The target was a phosphoesterase, or possibly one domain of it, and the binder was a nanobody (VHH). The site lay near the target's C-terminus, on several strands and their connecting loops, where charged side chains surrounded a few hydrophobic ones.

Target sequence: MWLILSDTHDNMEVLKKVEELVSEKNIEKIFHCGDFVAPFTLGRLIKEGVDFYGVFGNNDGEVLLLDKRSGGRIKKPPISLEVDGLRIAMMHEPVLLDAIVRSQEFDLVLYGHTHKVDVRKEGKTLVVNPGEACGYLSGRSTVYLFDPRTREGELLEL

Starting nanobody: QVQLVESGGGLVQAGGSLRLSCAASGLTFSDYSLGWFRQAPGKEREFVAAIYWYGSTDYADSVKGRFTISRDNSKNTQYLQMNSLKPEDTAVYYCAAVQAGFRIRRMRNGYWGQGTQVTVSS

Structure prediction before any mutation:
């Protein structure tokens, strides 16, 4: 199982729930689409035995500390990955999103920033915005639990 | 208006075969993960088979090797081929669909057919 989340914005109460979810669901990989904000939030996100993939968001001002404390696991978006045979694009802001999706080069395209859930298929590509984990703008704290074997997922409210 | 309509149920002798079909209107199956569930009298509805939007399949242990799920997106139709039928397979069979990216086994905001009776006699 993979956990896809974004826009945690220092919400430590939500991060405690994320930490519990990672243990309870035996999460193997975490994808964070940006806006961590403070480097101290990484202690709840980066866990031994769990792979972590992140991109910087527009509110991530402590880039040097986030980079250092993540061990380089947070990258400048957009990035392209291959993980367990899936080709993945990750970004925070949906810049050129439609073009990247229309290319059909990716199995999974992940983004954040809008604080709005977006789960849809375009050809072979699944597009995912997990919504905001912090819940500050929408009133809903959401994450997306993804099964890479079936390419199905579940939107979870925290 | 979304409709899922099952067909192909009926009475069959043990060891026999049936092919169930499910045609959809009001949605495009190619954008969905699809499945079959069944409910025997006095029992809860149980998972039978899924064909995921990406094309992989899963089966309940009780039907593995005997049942095959498939889809024809050009006809907006899914199928369940049921071979080596047993009396324990007697149930109402339901077609199911959920939007790609959501779970067929956790049918939140998914669609169900009306069901078709399958009866396996000795």
């Amino acid at each position: 199982m993979w956990l896809i989340l974004s826009d945690t914005h220092d919400n430590m109460e939500v991060l405690k729930k994320v930490e519990e979810l990672v243990s309870e669901k035996n999460i193997e990989k975490i994808f964070h689409c940006g806006d961590f904000v403070a480097p101290f939030t990484l202690g709840r996100l980066i866990k031994e035995g769990v792979d972590f993939y992140g991109v910087f968001g527009n509110n991530d001002g402590e880039v040097l500390l986030l980079d250092k404390r993540s061990g380089g696991r947070i990258k400048k978006p957009p990035i392209s990955l291959e993980v367990d045979g899936l080709r993945i694009a990750m970004m925070h802001e949906p810049v050129l999103l439609d073009a990247i999706v229309r290319s059909q080069e990716f199995d999974l395209v992940l983004y954040g920033h809008t604080h709005k859930v977006d789960v849809r298929k375009e050809g072979k590509t699944l597009v995912v915005n997990p919504g905001e984990a912090c819940g500050y703008l929408s009133g809903r704290s959401t994450v997306y639990l993804f099964d890479p074997r079936t390419r199905e997922g579940e939107l979870l409210e925290l | 208006q979304v409709q899922l309509v099952e067909s192909g149920g009926g009475l069959v002798q043990a060891g026999g075969s049936l092919r169930l079909s499910c045609a959809a209107s009001g949605l495009t199956f190619s954008d969905y993960s699809l499945g079959w569930f069944r409910q025997a009298p006095g029992k809860e509805r149980e998972f039978v088979a899924a064909i995921y939007w990406y094309g992989s399949t899963d089966y309940a242990d009780s039907v593995k090797g005997r049942f095959t799920i498939s889809r024809d997106n050009s006809k907006n139709t899914q199928y369940l081929q049921m071979n080596s039928l047993k009396p324990e397979d007697t149930a109402v069979y339901y077609c199911a669909a959920v939007q790609a990216g959501f779970r067929i086994r956790r049918m939140r905001n998914g669609y169900w057919g009306q069901g078709t009776q399958v009866t396996v006699s000795s």

Residues were numbered sequentially along each chain, without an antibody numbering scheme. The target's strands contributed Val119, Lys121, Leu126, Tyr144 and Arg151 through Glu154 to the site, and its loops contributed Gly123, Lys124, Arg149 and Thr150. All complexes were computer models, and all binding outcomes were predicted from them rather than measured.

The first mutant of the starting nanobody was Ser56Trp/Arg103Tyr. Ser56, in CDR2, had only grazed the target's Arg149 and Thr150. Arg103, in CDR3, had rested on target Gly153, shared a backbone hydrogen bond with it and formed a salt bridge with Glu154. The predicted effect was strongly negative, and no reliable complex emerged. Two large rings may have crowded the interface, but their contributions could not be separated.

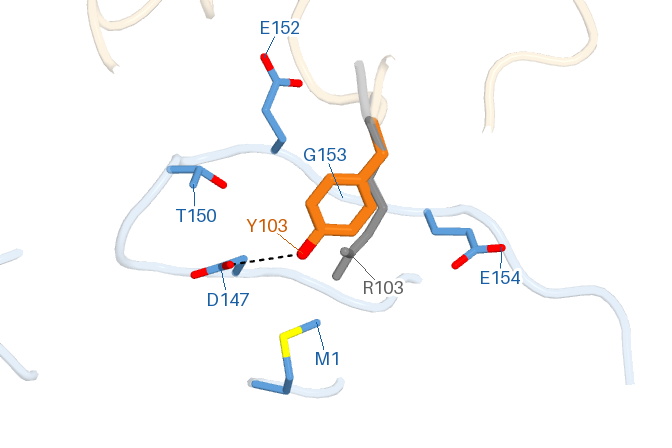
Arg103Tyr near Glu152, Gly153 and Glu154, with the old side chain gray, the new one orange and target residues blue. These views use one predicted model apiece and draw its polar contacts as dashes; the text follows the consensus of the predictions, so the two can differ.

Tyr54Asp/Arg106Gly changed CDR2 and CDR3 together. Tyr54 had lain against the target's Arg151 and hydrogen-bonded to it. Arg106 had made a salt bridge with target Glu154, while also sitting near the like-charged Lys25. This pair had a large negative predicted effect and left the binding mode uncertain. Glycine could not keep the salt bridge and aspartate offered Arg151 little surface, so either replacement could have been responsible.

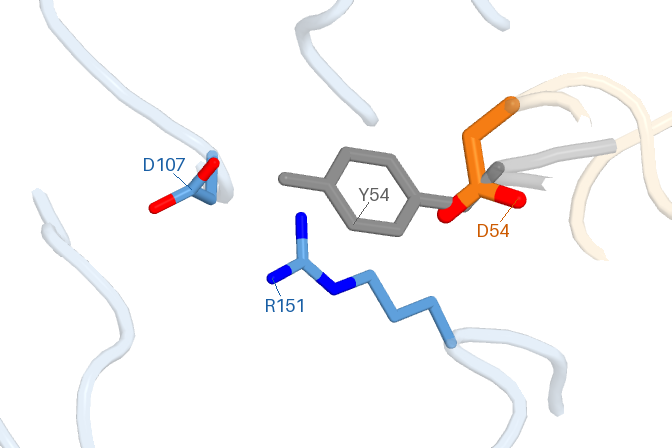
Tyr54Asp with target Arg151 and Asp107.

In CDR1, Asp31Asn/Ser33Arg replaced an aspartate that formed a salt bridge with the target's Lys121 and a serine that hydrogen-bonded to its Glu152. The predicted effect was sharply negative, with no dependable placement of the nanobody. Asparagine lacked the charge that complemented the lysine. Arginine could in principle pair with the glutamate, but may have been too long for a space that suited serine.

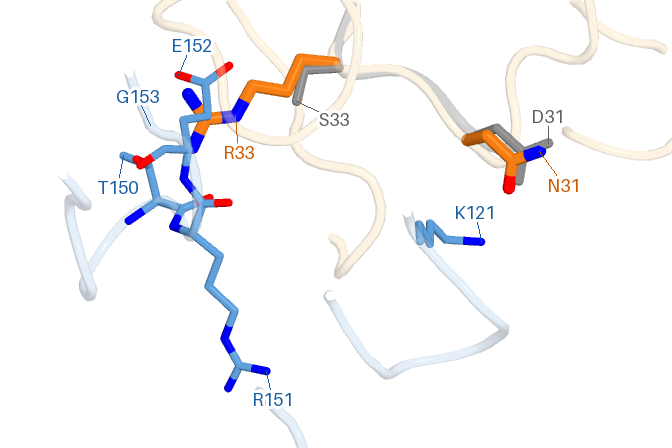
Ser33Arg and Asp31Asn laid onto the earlier design's pose, near target Lys121 and Glu152.

Tyr54Gln replaced only the CDR2 tyrosine that had leaned on and hydrogen-bonded to target Arg151. Its predicted effect was positive, and it became the best design so far. Gln54 still lay against Arg151 but now hydrogen-bonded to the backbone of Arg149, while the nanobody's Phe102 gained contact with target Leu155. A flexible, neutral amide probably reached this loop's backbone more easily than the rigid ring had.

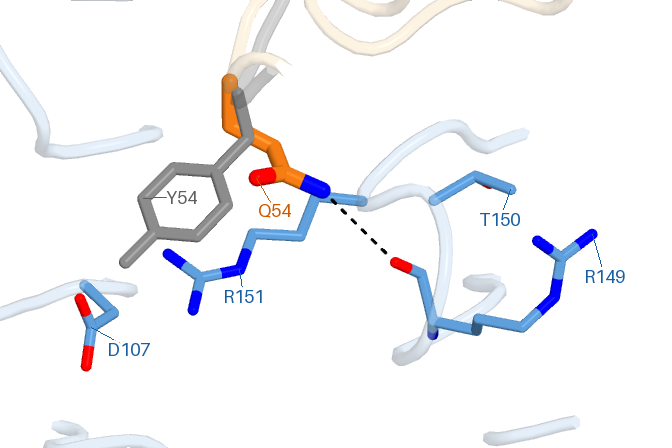
Tyr54Gln beside target Arg149, Thr150 and Arg151.

Ser30Asp/Tyr52Phe was built on the Gln54 design. Ser30, in CDR1, had used its backbone to hydrogen-bond to the target's Lys121, and Tyr52, in CDR2, had covered Thr150 and Glu152. The effect on predicted binding was negative. Asp30 formed a salt bridge with Lys121 in place of the backbone bond, and Phe52 kept both of the ring's contacts. A second acid beside Asp31 may have added little, or the tyrosine hydroxyl may have suited its polar surroundings; the contacts did not settle this.

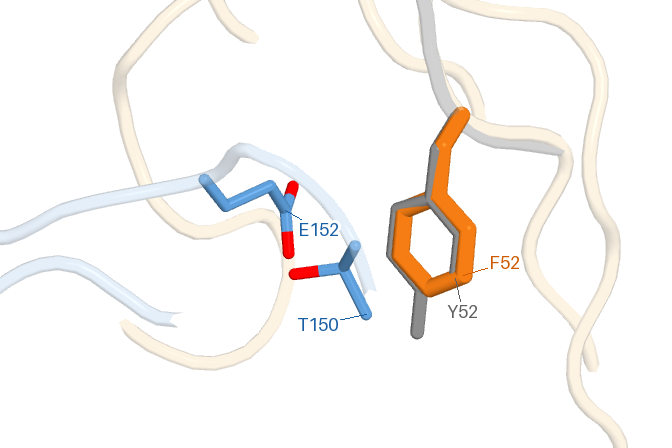
Tyr52Phe with target Thr150 and Glu152.

Ser56Arg/Arg103Lys altered the serine at the fringe of target Arg149 and Thr150, along with the arginine that engaged Gly153 and Glu154. The predicted effect was heavily negative, and the nanobody could not be positioned with confidence. Lysine preserved the charge at 103, whereas Arg56 brought bulk and positive charge toward the target's Arg149. Repulsion there was plausible, although neither replacement was tested alone.

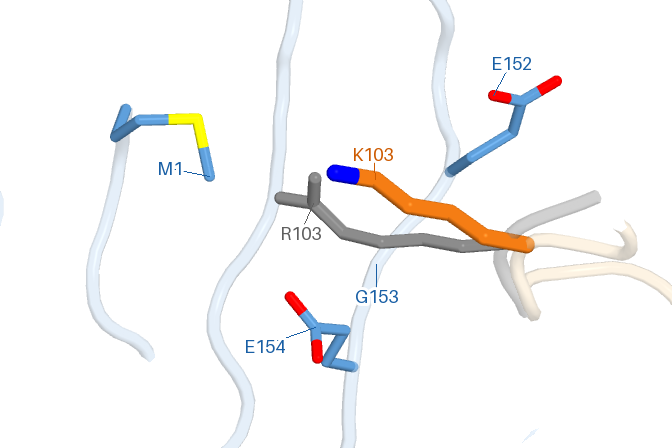
Arg103Lys near target Glu152, Gly153 and Glu154.

The next mutant was Trp53Tyr/Gly101Tyr. Trp53, in CDR2, had nestled among the target's Lys121, Lys124, Leu126 and Arg151 and hydrogen-bonded to the Arg151 backbone. Gly101, in CDR3, had made backbone hydrogen bonds to target Tyr144 and Gly153. A large negative effect was predicted, without a trustworthy complex. Tyrosine could not reproduce the shape of the indole, and a ring at 101 may have obstructed the close approach that glycine allowed.

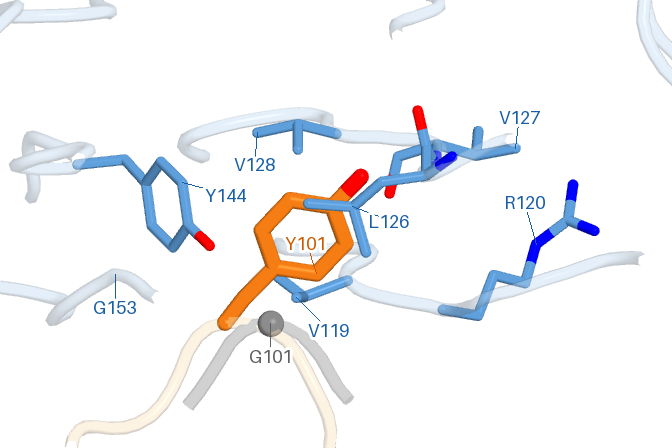
Gly101Tyr laid onto the earlier design's pose, among target Val119, Leu126, Tyr144 and Gly153.

Phe102Leu changed a single CDR3 residue, which in the best design so far touched the target's Val119 and Leu155. The predicted effect was strongly negative, and the model gave no clear binding mode. Since leucine is also hydrophobic, this patch seemed to need the size or flat face of the ring as well.

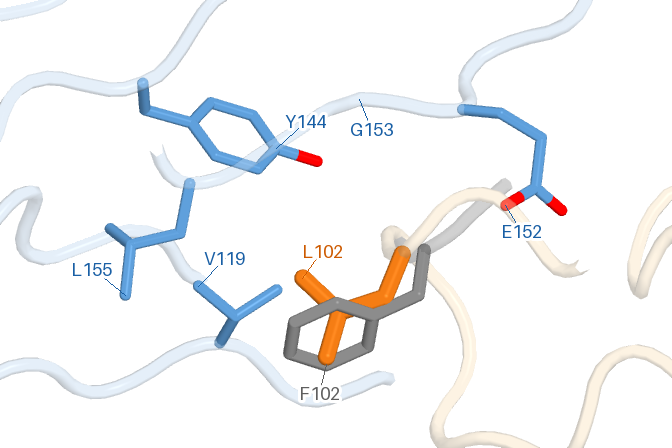
Phe102Leu near target Val119, Tyr144 and Leu155.

Two serines were exchanged in Ser33Val/Ser56Ala. Ser33 had hydrogen-bonded to target Glu152, while Ser56 had only brushed Arg149 and Thr150. Together the replacements had a very negative predicted effect, and no convincing complex formed. Losing the hydroxyl at 33 seemed the likelier cause, because valine could offer the glutamate no hydrogen bond, but a role for Ala56 was not excluded.

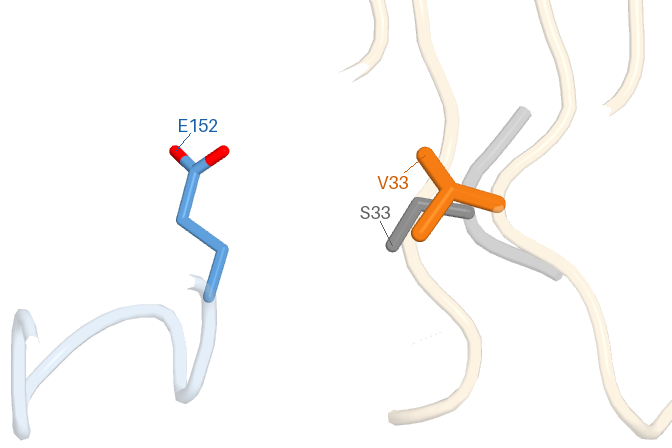
Ser33Val beside target Glu152.

Phe102Ser put a small polar residue in place of the ring that lay on the target's Val119 and Leu155. The predicted effect was negative by a wide margin, with the nanobody's position unresolved. Serine presumably left the hydrophobic patch uncovered, which agreed with the leucine result in pointing to a need for a large nonpolar surface.

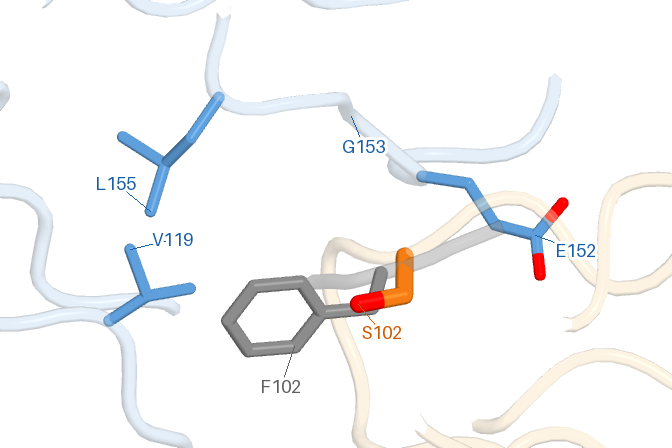
Phe102Ser laid onto the earlier design's pose, near target Val119 and Leu155.

Trp53Glu/Ile104Lys introduced two charges. Trp53 had contacted target Leu126 and three basic residues, and Ile104, in CDR3, had hydrogen-bonded to Glu152 through its backbone. The predicted effect was severely negative, and no credible arrangement was found. Both new charges looked complementary to the target, but glutamate probably could not replace the indole's contact with the leucine and the aliphatic stems of the basic side chains. The share due to Lys104 was unknown.

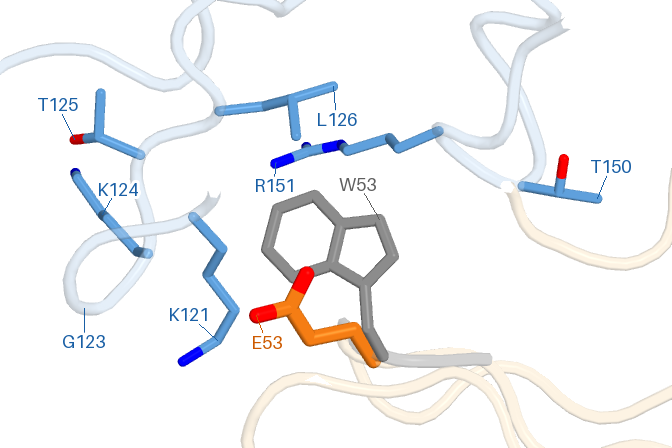
Trp53Glu laid onto the earlier design's pose, among target Lys121, Lys124, Leu126 and Arg151.

Ser30Ile/Trp53Gln combined a replacement of the serine whose backbone bonded to target Lys121 with one of the tryptophan lying between Lys121, Lys124, Leu126 and Arg151. Here the prediction was a large negative effect, with no secure placement on the target. Glutamine could donate a hydrogen bond, as the indole did, but probably filled too little of the space. Isoleucine may also have disturbed CDR1.

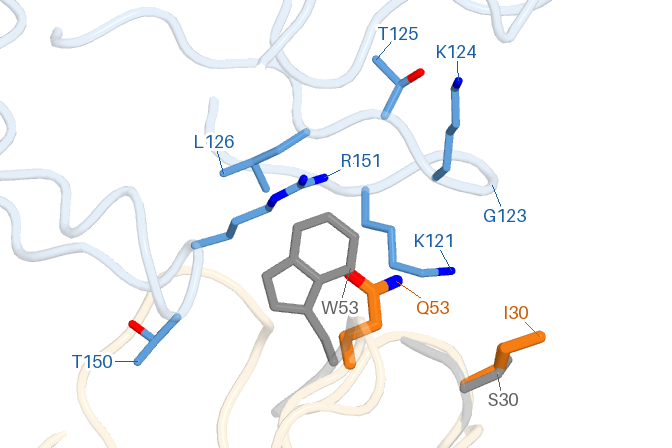
Trp53Gln and Ser30Ile laid onto the earlier design's pose, near target Lys121, Lys124, Leu126 and Arg151.

In Gln54Asp/Gln99Pro, one glutamine had bonded to the target's Arg149 backbone and touched Arg151, while the other, in CDR3, had no lasting target contact. The predicted effect was strongly negative, and the complex was poorly defined. Aspartate is shorter and cannot donate a hydrogen bond as glutamine and tyrosine can, which might explain why both Asp54 mutants fared badly despite the nearby arginines. Proline could also have distorted CDR3.

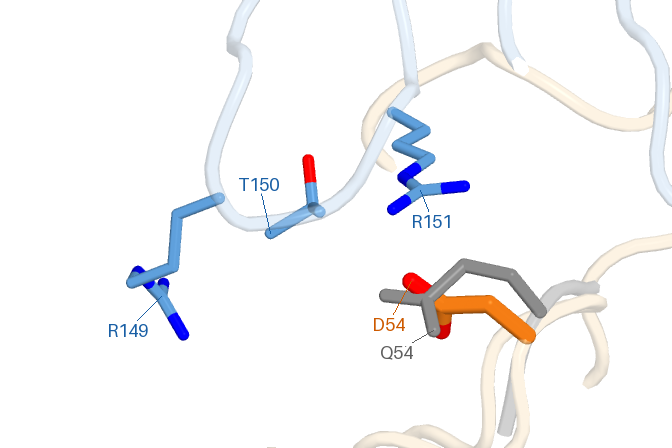
Gln54Asp laid onto the earlier design's pose, beside target Arg149, Thr150 and Arg151.

Asp58Tyr replaced the CDR2 aspartate that formed a salt bridge with the target's Arg149. On its own it had a large negative predicted effect and yielded no reliable binding mode. The ion pair probably helped anchor this edge of the interface, although the added bulk of tyrosine could also have interfered.

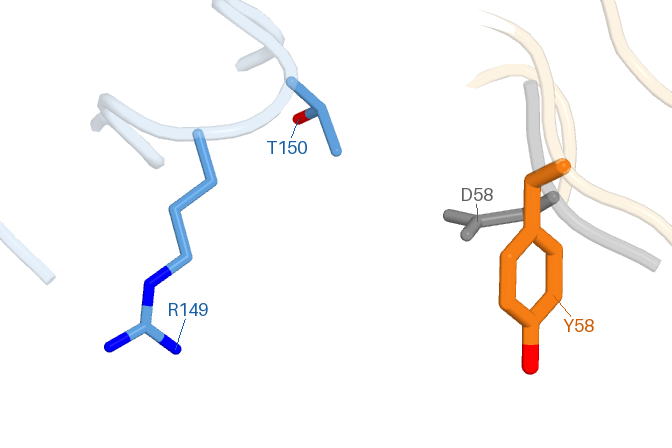
Asp58Tyr with target Arg149 and Thr150.

Trp53Tyr was then tried alone, changing the residue that touched target Lys121, Lys124, Leu126 and Arg151 and bonded to the Arg151 backbone. Its predicted effect was deeply negative, leaving the docking uncertain even with Gly101 intact. An aromatic ring as such appeared insufficient. All the replacements at 53 were consistent with a need for both the breadth of the indole and its precisely placed NH.

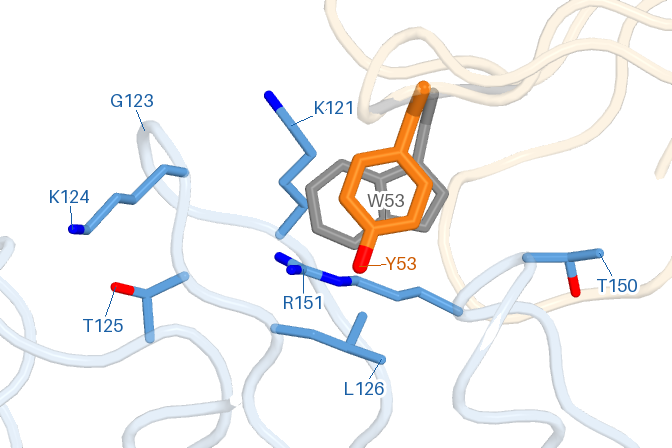
Trp53Tyr among target Lys121, Lys124, Leu126 and Arg151.

Asp31Ser/Tyr52Val exchanged the salt-bridge partner of target Lys121 and the ring that covered Thr150 and Glu152. The pair's predicted effect was very negative, with no well-supported complex. Serine removed the charge and valine much of the contact surface. Either loss could have explained why this mutant fared worse than Ser30Asp/Tyr52Phe, which had kept both Asp31 and a ring.

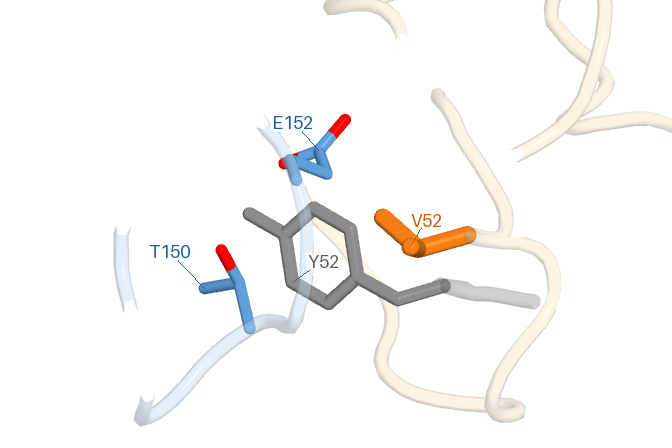
Tyr52Val near target Thr150 and Glu152.

Arg103Ser/Arg108Lys changed two CDR3 arginines. Arg103 had contacted target Gly153 and formed a salt bridge with Glu154, whereas Arg108 had no persistent contact. The predicted effect was positive, making this the best design so far. Ser103 kept only the backbone hydrogen bond to Gly153, Lys108 made no steady contact, and the nanobody's Phe102 lost touch with Leu155. The salt bridge from 103 was thus dispensable, perhaps because the nanobody's Arg106 also paired with Glu154. The contacts did not explain the gain, and neither replacement could be credited alone.

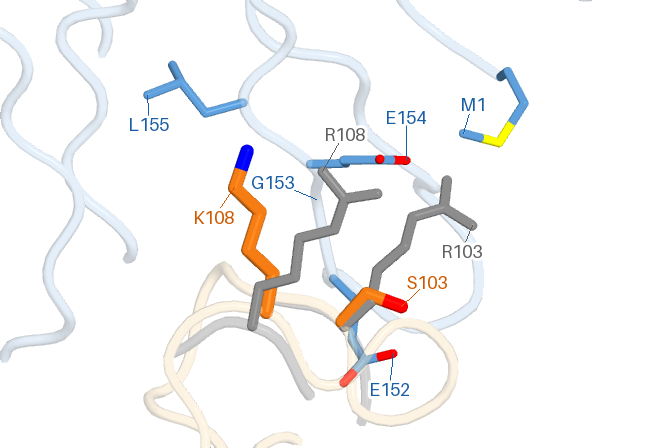
Arg103Ser and Arg108Lys, with target Glu152, Gly153, Glu154 and Leu155.

Val98Pro/Ser103Asp was made from that design. Val98, in CDR3, had lightly touched the target's Glu152, and Ser103 had shared a backbone hydrogen bond with Gly153. The predicted effect was strongly negative, and the nanobody found no dependable position. Aspartate placed a negative charge near target Glu152 and Glu154, which probably repelled it, and proline may have bent the base of the loop.

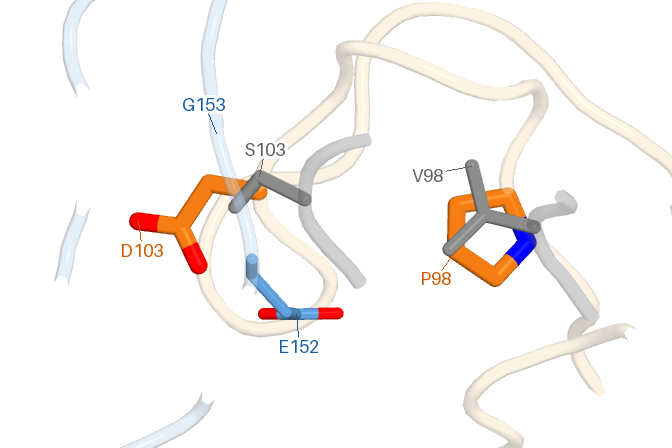
Ser103Asp and Val98Pro laid onto the earlier design's pose, near target Glu152 and Gly153.

The best design overall was Tyr54Gln/Arg103Ser/Arg108Lys. Its predicted binding was far better than that of the starting nanobody, although its modeled interface was only moderately confident. In that model, Gln54 hydrogen-bonded to the backbones of both target Arg149 and Thr150.

Final nanobody: QVQLVESGGGLVQAGGSLRLSCAASGLTFSDYSLGWFRQAPGKEREFVAAIYWQGSTDYADSVKGRFTISRDNSKNTQYLQMNSLKPEDTAVYYCAAVQAGFSIRRMKNGYWGQGTQVTVSS

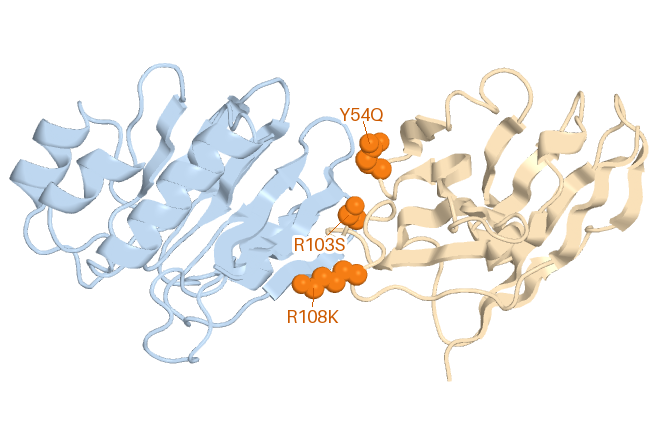
The whole final complex, with the target pale blue, the nanobody pale orange and side chains that differ from the start as orange spheres.

For this target, the predictions favored three nanobody side chains that each proved sensitive to a single replacement: Trp53 among the target's Lys121, Lys124, Leu126 and Arg151, Phe102 on its Val119, and Asp58 opposite its Arg149. They also favored a flexible, neutral hydrogen-bond donor at 54, where glutamine reached the target's loop backbone.

With less certainty, since the evidence came from paired replacements, they favored an acid at nanobody position 31 for target Lys121, a small hydroxyl at 33 for Glu152, tyrosine at 52 over Thr150 and Glu152, and arginine at 106 for Glu154. CDR3 held the target's Glu152 and Gly153 through backbone hydrogen bonds from Gly101, Ser103 and Ile104, and needed no positive charge at 103.

The predictions argued most clearly against shrinking the rings at 53 and 102 or trading the acid at 58 for tyrosine. Aspartate at 54 or 103, bulky residues at 56 or 101, and proline at 98 or 99 appeared only in poorly performing double mutants and were also best avoided. An apparent charge match was not enough by itself, and seemed useful only where the side chain also fitted.